The starting design is a 64-residue minibinder that lays two helices against its target, the AP complex subunit sigma from Opisthokonta.

Target sequence: MMQFMLLFSRQGKLRLQKWYVAHPDKLKKKITRELITTVLARKPKMCSFLEWKDVKVVYKRYASLYFCCAMEQEDNELLTLELIHRYVELLDKYFGSVCELDIIFNFEKAYFILDELVLGGELQETSKKNVLKAIAAQDLLQEDEAVDGALREVGLL

Starting design: MEEKYAAKIRMAHREFRAAVNRVDAAREYGSRESLADLERRMMARRKDYEFYKRILQRYRRLMQ

Backbone model:
Amino acid sequence: MMQFMLLFSRQGKLRLQKWYVAHPDKLKKKITRELITTVLARKPKMCSFLEWKDVKVVYKRYASLYFCCAMEQEDNELLTLELIHRYVELLDKYFGSVCELDIIFNFEKAYFILDELVLGGELQETSKKNVLKAIAAQDLLQEDEAVDGALREVGLL
Amino acid sequence: MEEKYAAKIRMAHREFRAAVNRVDAAREYGSRESLADLERRMMARRKDYEFYKRILQRYRRLMQ
């Protein structure tokens, strides 16, 4: 079972955290600080897998963000790496070339997308198309008048 | 059309990042400018950035 997911910047600033296990807040902060420090100290060519304390950790850098996931020893780290890849793909599709600022200012959407892929620490067999459809339905309740106007001005609508 | 909005996004991102940095510096070290004014400018740059990204995303979907 997945223990937690962290997103943090190259400078070590935490941007998103999701915990699937219960810990006191002080312990979460300690684990987060120590793990970020450990991951950022690793050389760029080092393997994206590491054992850290009693958990396995998988991480991947995308643009200016690190995606870091901790799981139990018996969990399949390759499936977790695929999950990270899928999450990055969805963020990139939703935001259009996702960057750190997109996460900082739209963290609720980033959490929503993550929750479609992982529920209670269990990886979901959710198609990318279904997740994007759910997001699109939610966004249609928010207007696009200015965007529509810009596209009409150039003759595309 | 795509190149035009890609360039607008790059400029808007740079301006948004700069505005975020000014707000962060003001919160940490203080500023001669009003923090409320700096925050207002930051949110305006966010709006510009997100607007151009949404246009390009919508354009790409229409062209598929």

Every structure and binding effect described here, however plausible, is computed rather than measured.

The binder's first helix rests on target Leu101 and Phe105 and forms a salt bridge to target Glu100. The second helix supplies most of the interface. It touches target Phe105, makes polar contacts with target Asp102, Asn106 and the backbone around Gly96, and continues along the largely hydrophobic stretch from target Val147 to Leu157. Each variant is made from, and compared with, the best design so far, called the reference.

The first variant has tryptophan in place of Arg17, which forms the salt bridge to target Glu100 and leans on Leu101. It is predicted to bind worse. No reliable pose emerges, so the new contacts are unknown, but a neutral indole cannot replace the charge pair, which may explain the loss.

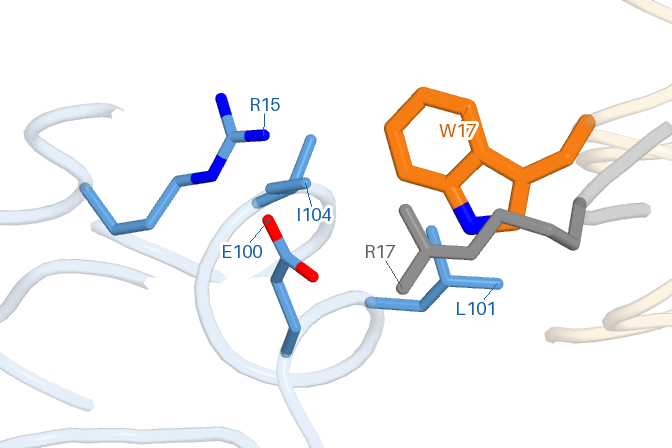
Tryptophan in place of Arg17 near target Glu100 and Leu101, with the old side chain gray, the new one orange and target residues blue. Each close-up shows one of several predicted models, with close polar atoms joined by dashes; the text follows the consensus of the predictions, so the two can differ.

Next come phenylalanine in place of Tyr5, which has no stable target contact, and alanine in place of Phe16, which lies against target Leu101 and Phe105. This variant is predicted to bind far better and becomes the reference. Phe5 meets target Leu151, Val154 and Leu156, while Ala16 still touches target Phe105. Binder His13 and Val20 now reach target Leu101, and Val20 also reaches target Ile104. Dropping the hydroxyl may suit a hydrophobic patch, and dropping a bulky ring may let the helix settle, but neither substitution can be credited separately.

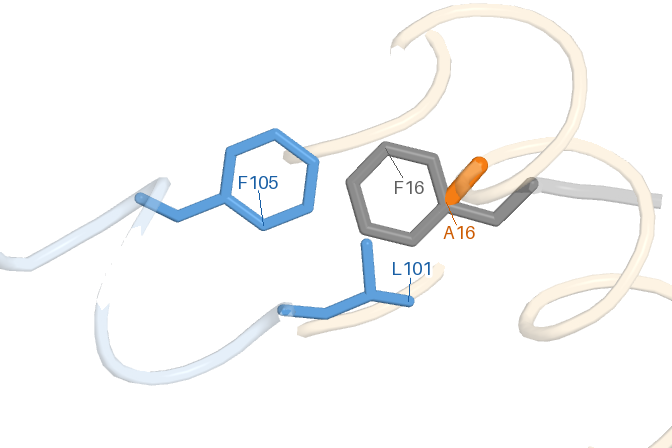
Alanine in place of Phe16, beside target Leu101 and Phe105.

Binder Leu62 rests against target Leu157. With aspartate in its place, the design is predicted to bind worse. Asp62 only grazes that leucine, and the contacts of binder Val20 with target Leu101 and binder Asp24 with target Lys13 disappear. A short, charged side chain is probably a poor partner for the target's hydrophobic tail.

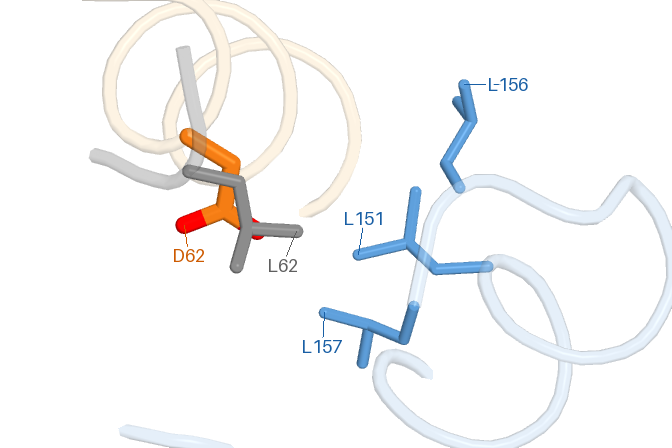
Aspartate in place of Leu62, near target Leu151, Leu156 and Leu157.

Binder Arg46 lies against target Phe105 and hydrogen-bonds to both its backbone and target Asn106. A variant with isoleucine here is predicted to bind far worse. Its placement on the target is too uncertain to interpret. Arginine offers a long nonpolar stem tipped with hydrogen-bond donors, and isoleucine plausibly falls short in both reach and polarity.

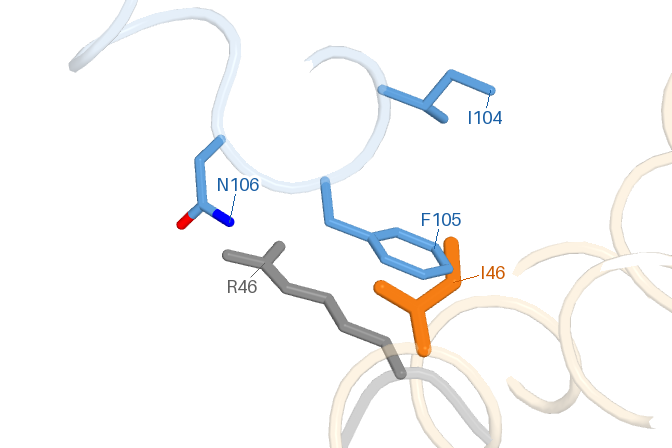
Isoleucine in place of Arg46, laid onto the earlier design's pose beside target Phe105 and Asn106.

Another variant puts asparagine in place of Lys53, which pairs with target Asp102 and hydrogen-bonds to the backbone of target Gly96. Predicted binding is worse. Asn53 makes only marginal contact with the aspartate, suggesting that polarity is not enough without lysine's length and positive charge.

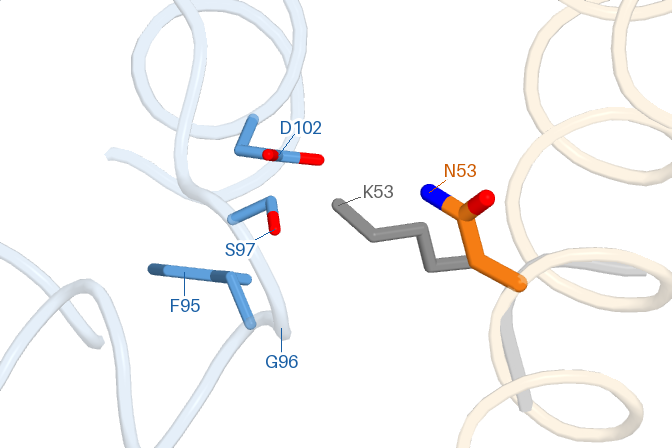
Asparagine in place of Lys53, near target Gly96 and Asp102.

Binder Ile55 sits against target Val147 and Leu151. With leucine in its place, the design is predicted to bind better, and the substitution is carried forward. Leu55 touches only target Leu151. Binder Gln57 gains packing against target Gly96 but loses a hydrogen bond to the Phe95 backbone, and some first-helix contacts lapse. The contacts do not clearly explain the gain, though leucine generally suits a helix better than β-branched isoleucine does.

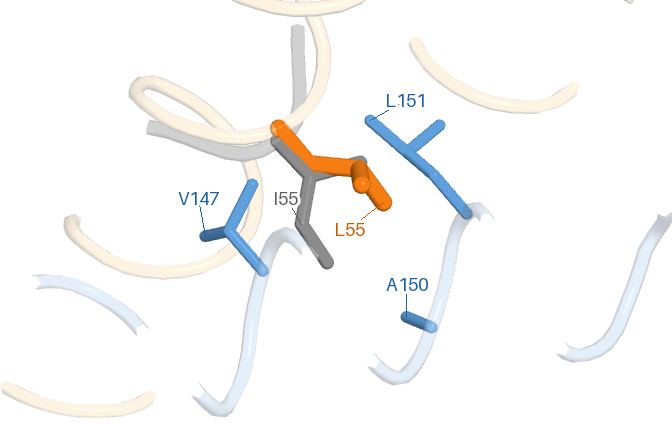
Leucine in place of Ile55, beside target Val147, Ala150 and Leu151.

Tyrosine in place of Arg17 is now combined with threonine in place of Arg46. The first arginine contacts target Glu100 and Leu101, close to the like charge of target Arg15; the second holds target Phe105 and Asn106. The pair is predicted to bind far worse. Tyr17 keeps both partners but trades the salt bridge for a hydrogen bond. Thr46 touches target Phe105 without hydrogen bonding, and binder Ala16 and Tyr49 lose that ring. Weaker polar anchoring at either position could be responsible.

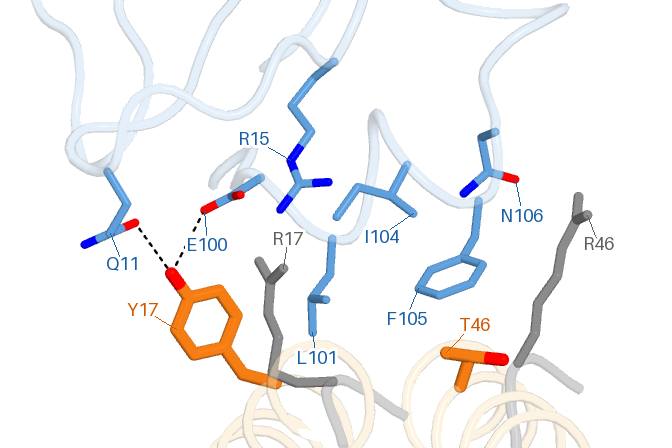
Tyrosine in place of Arg17 and threonine in place of Arg46, with target Arg15, Glu100, Leu101, Phe105 and Asn106.

Binder Phe5 touches target Leu151, and binder Arg54 forms a salt bridge with target Asp144. With proline in place of Phe5 and tyrosine in place of Arg54, the variant is predicted to bind worse. Neither new residue keeps a lasting contact, and binder Phe51 comes away from target Ala146 and Val147. Proline may disturb the first helix, and the missing salt bridge may loosen the second, but the effects cannot be separated.

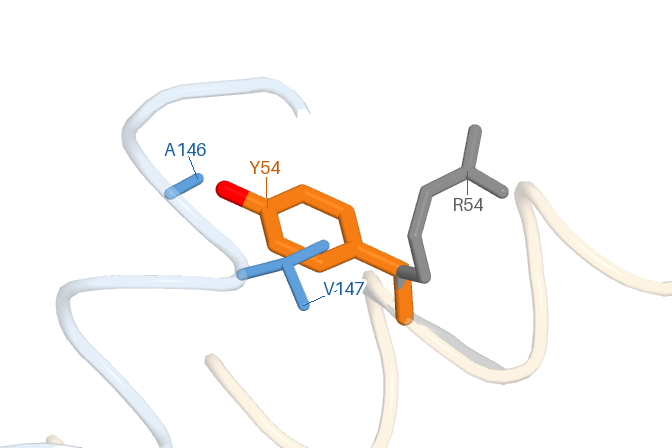
Tyrosine in place of Arg54 near target Ala146 and Val147, with the old binder laid onto the new pose.

Valine in place of His13 alters a binder residue that rests on target Leu101. The result is predicted to bind worse. Val13 still touches that leucine, as binder Ala16 now does, while binder Gln57 leaves target Gly96. These shifts offer no clear explanation; valine's smaller size or weaker helix preference may contribute.

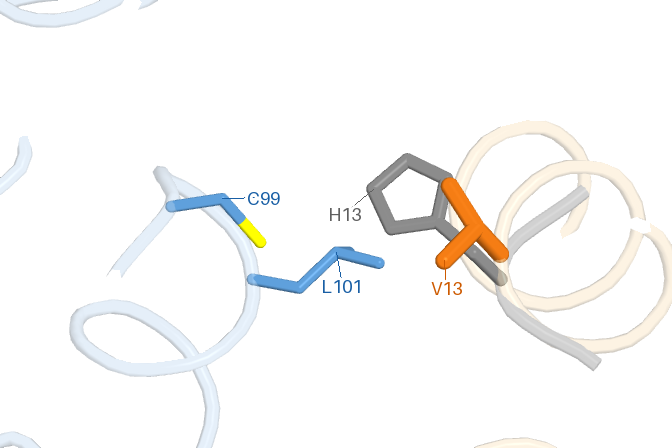
Valine in place of binder His13, beside target Cys99 and Leu101.

Binder Met42 is one of the residues surrounding target Phe105. Tyrosine in its place gives a design predicted to bind worse. Tyr42 keeps the contact, but binder Arg46 loses its hydrogen bond to target Asn106. Perhaps a rigid ring crowds a corner where flexible methionine leaves the arginine room.

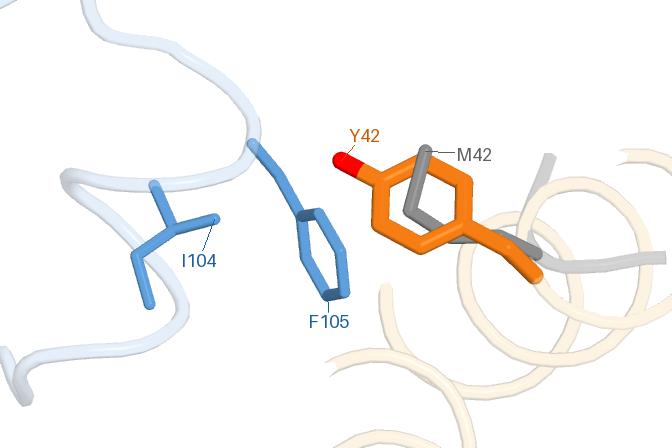
Tyrosine in place of Met42, beside target Ile104 and Phe105.

The next variant has phenylalanine in place of Arg54, the partner of target Asp144. It is predicted to bind far worse. Phe54 finds target Val147, but the salt bridge is gone and binder Phe51 again loses target Ala146 and Val147. Both variants with a ring at position 54 share these losses, which suggests that the arginine helps seat its neighbor.

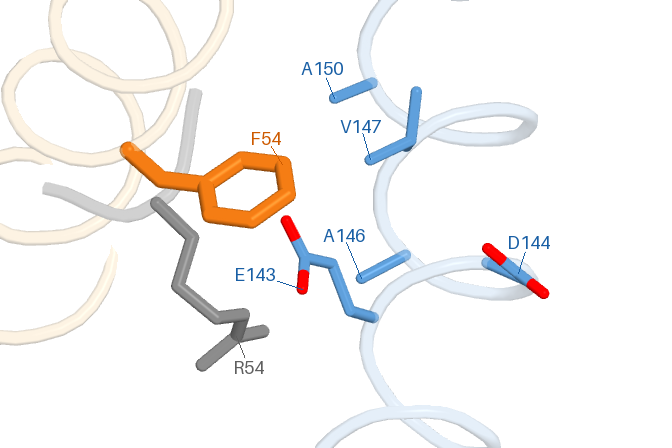
Phenylalanine in place of Arg54, near target Asp144, Ala146 and Val147.

Binder Gln57 hydrogen-bonds to the backbone of target Lys93 and Tyr94 and touches Gly96. With arginine in its place, predicted binding is about the same, so the reference stands. Arg57 preserves the hydrogen bonds, though not the glycine contact, and binder Glu28 gains a salt bridge to target Lys13. Either side chain appears able to serve this stretch of backbone.

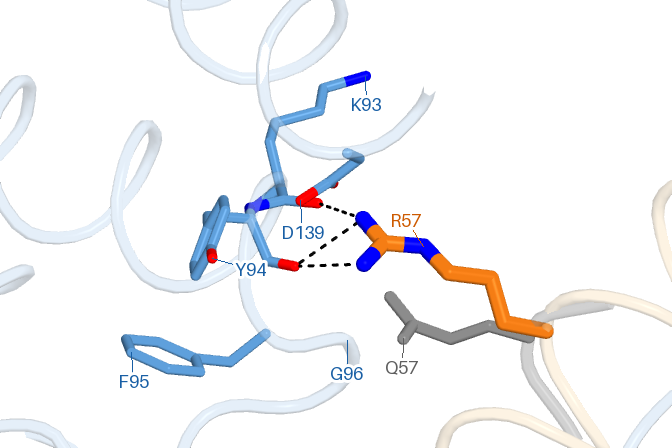
Arginine in place of Gln57, near target Lys93, Tyr94 and Gly96.

Phenylalanine in place of Ala16 comes together with asparagine in place of Arg58. The alanine touches target Phe105, while the arginine lies across target Val147 and Leu151 and pairs with Asp148. This variant is predicted to bind far worse, and it yields no dependable pose. Renewed bulk at position 16, lost charge and reach at position 58, or both could account for that.

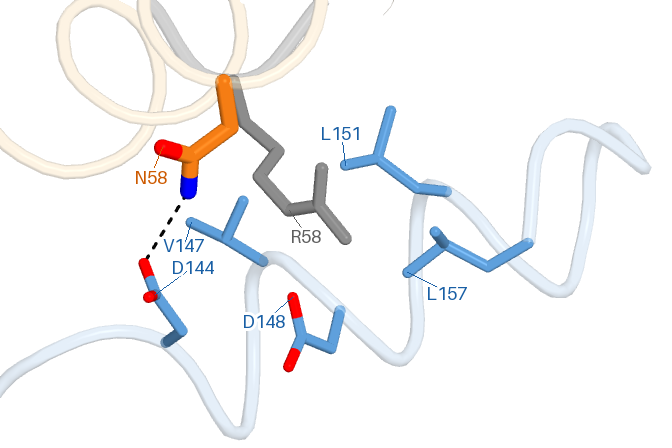
Asparagine in place of Arg58, near target Val147, Asp148 and Leu151.

Methionine in place of Leu62 revisits the contact with target Leu157. The variant is predicted to bind about as well as the reference, and leucine stays. Met62 touches target Leu156 as well as Leu157. Taken with the aspartate variant, this suggests that hydrophobic character matters more here than exact shape.

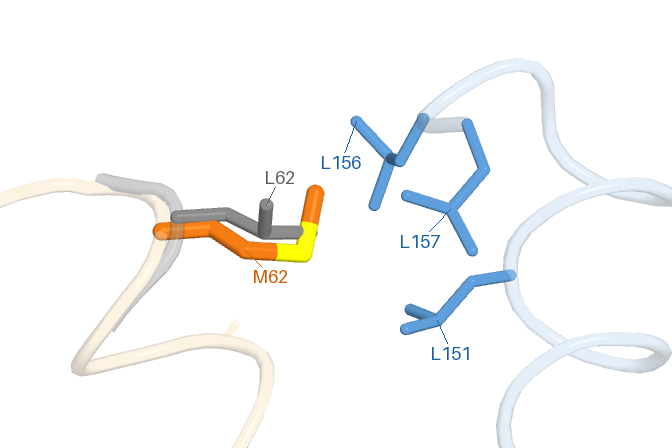
Methionine in place of Leu62, beside target Leu156 and Leu157.

Leucine in place of Gln57 changes the side chain facing the target backbone at Lys93, Tyr94 and Gly96. Predicted binding is essentially unchanged, and the reference is kept. Leu57 makes no hydrogen bonds to the target and merely brushes the glycine. The glutamine's bonds therefore seem to add little, perhaps because water satisfies those backbone groups equally well.

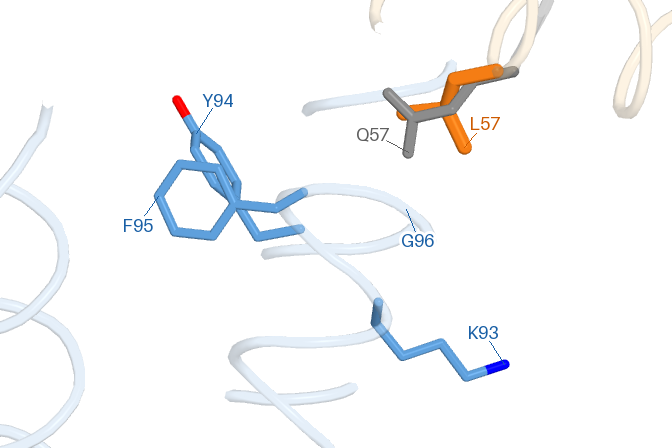
Leucine in place of Gln57, near target Lys93, Tyr94 and Gly96.

In the current reference, binder Lys53 links target Asp102 with the backbone of Phe95 and Gly96. With threonine in its place, the design is predicted to bind far worse. Thr53 has no persistent contact, binder Arg46 loses its bond to target Asn106, and binder Tyr49 leaves target Leu101. As with asparagine, a short neutral residue apparently cannot span this site, and here the disruption seems to spread.

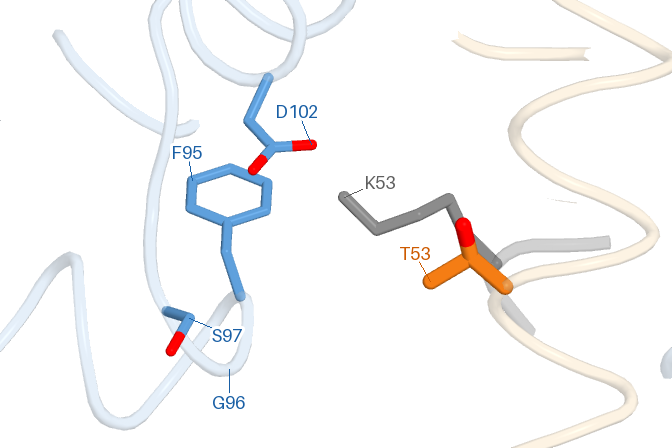
Threonine in place of Lys53, near target Phe95, Gly96 and Asp102.

A variant with arginine in place of Leu55, which rests on target Leu151, is predicted to bind worse. Arg55 finds no steady partner. Binder Phe5 loses target Leu151 and binder Phe51 loses target Ala146 and Val147, although polar contacts appear elsewhere. A charge probably fits badly on a hydrophobic surface that accommodates both leucine and isoleucine.

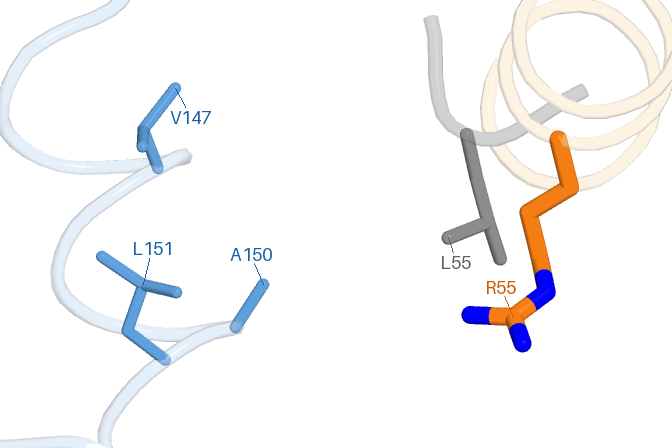
Arginine in place of Leu55, near target Val147, Ala150 and Leu151.

Binder Ile9, in the first helix, makes no sustained contact with the target. With tyrosine in its place, the variant is predicted to bind better and becomes the reference. Tyr9 makes no sustained contact either. Binder Asp24 and Glu28 now engage target Lys13, and binder Lys53 adds a bond to the backbone of target Ser97, while binder Gln57 loses one to target Tyr94. The benefit may be indirect, through the seating of the helices, but the contacts do not establish a cause.

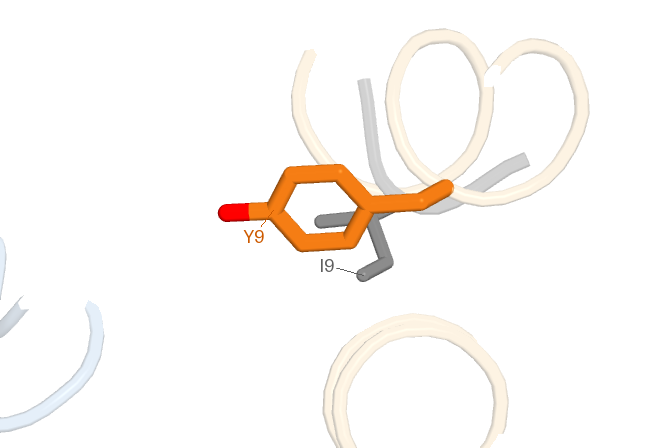
Tyrosine in place of Ile9, with no target residue close enough to be drawn.

Phenylalanine in place of Arg46 is paired with glycine in place of Gln57. The arginine holds target Phe105 and Asn106, and the glutamine now bonds to the backbone of target Phe95 and Gly96. The combination is predicted to bind far worse. Phe46 lies against target Leu101 and Phe105 without hydrogen bonds, Gly57 has no regular contact, and binder Glu50 loses target Asn106. Glycine may weaken the helix, but the result also fits the other Arg46 replacements, none of which can reproduce arginine's polar reach.

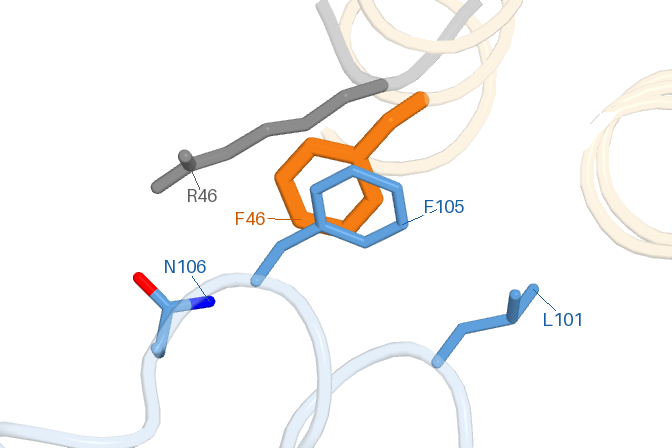
Phenylalanine in place of Arg46, beside target Leu101, Phe105 and Asn106.

The best design overall carries phenylalanine in place of Tyr5, tyrosine in place of Ile9, alanine in place of Phe16 and leucine in place of Ile55. It is predicted to bind far better than the starting design, and its interface is modelled with confidence.

Final design: MEEKFAAKYRMAHREARAAVNRVDAAREYGSRESLADLERRMMARRKDYEFYKRLLQRYRRLMQ

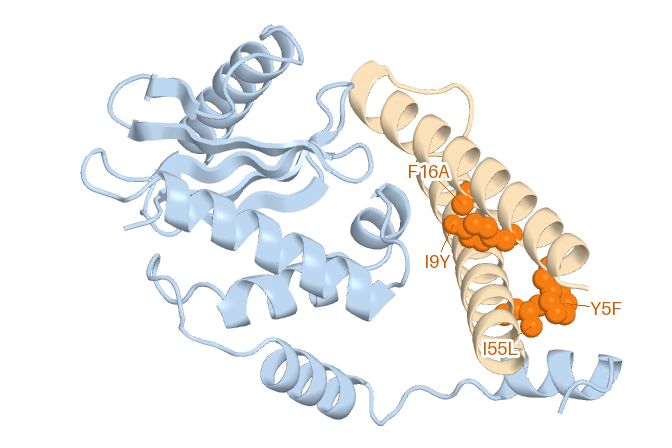
The whole final complex, with the target pale blue, the binder pale orange and side chains that differ from the start as orange spheres.

Against this target, the predictions favor long, positively charged binder side chains at specific anchors: Arg46 for target Asn106 and the Phe105 backbone, Lys53 for target Asp102 and the backbone from Phe95 to Ser97, Arg54 for target Asp144, and Arg17 for target Glu100. Arg58, facing target Asp148, may belong with them, although it is never changed alone. The shorter or aromatic replacements tried at these positions are disfavored, even when they add packing.

Along the target's hydrophobic end, from Val147 to Leu157, the predictions favor nonpolar partners: leucine at binder position 55, leucine or methionine at 62, and probably phenylalanine at 5. Around target Leu101 and Phe105, they prefer histidine to valine at binder position 13, methionine to tyrosine at 42, and possibly a small residue at 16. Tyrosine is favored at position 9 without a direct contact, while position 57 accepts glutamine, arginine or leucine. The main things to avoid are placing charge against the hydrophobic end and giving up a polar anchor for extra nonpolar contact.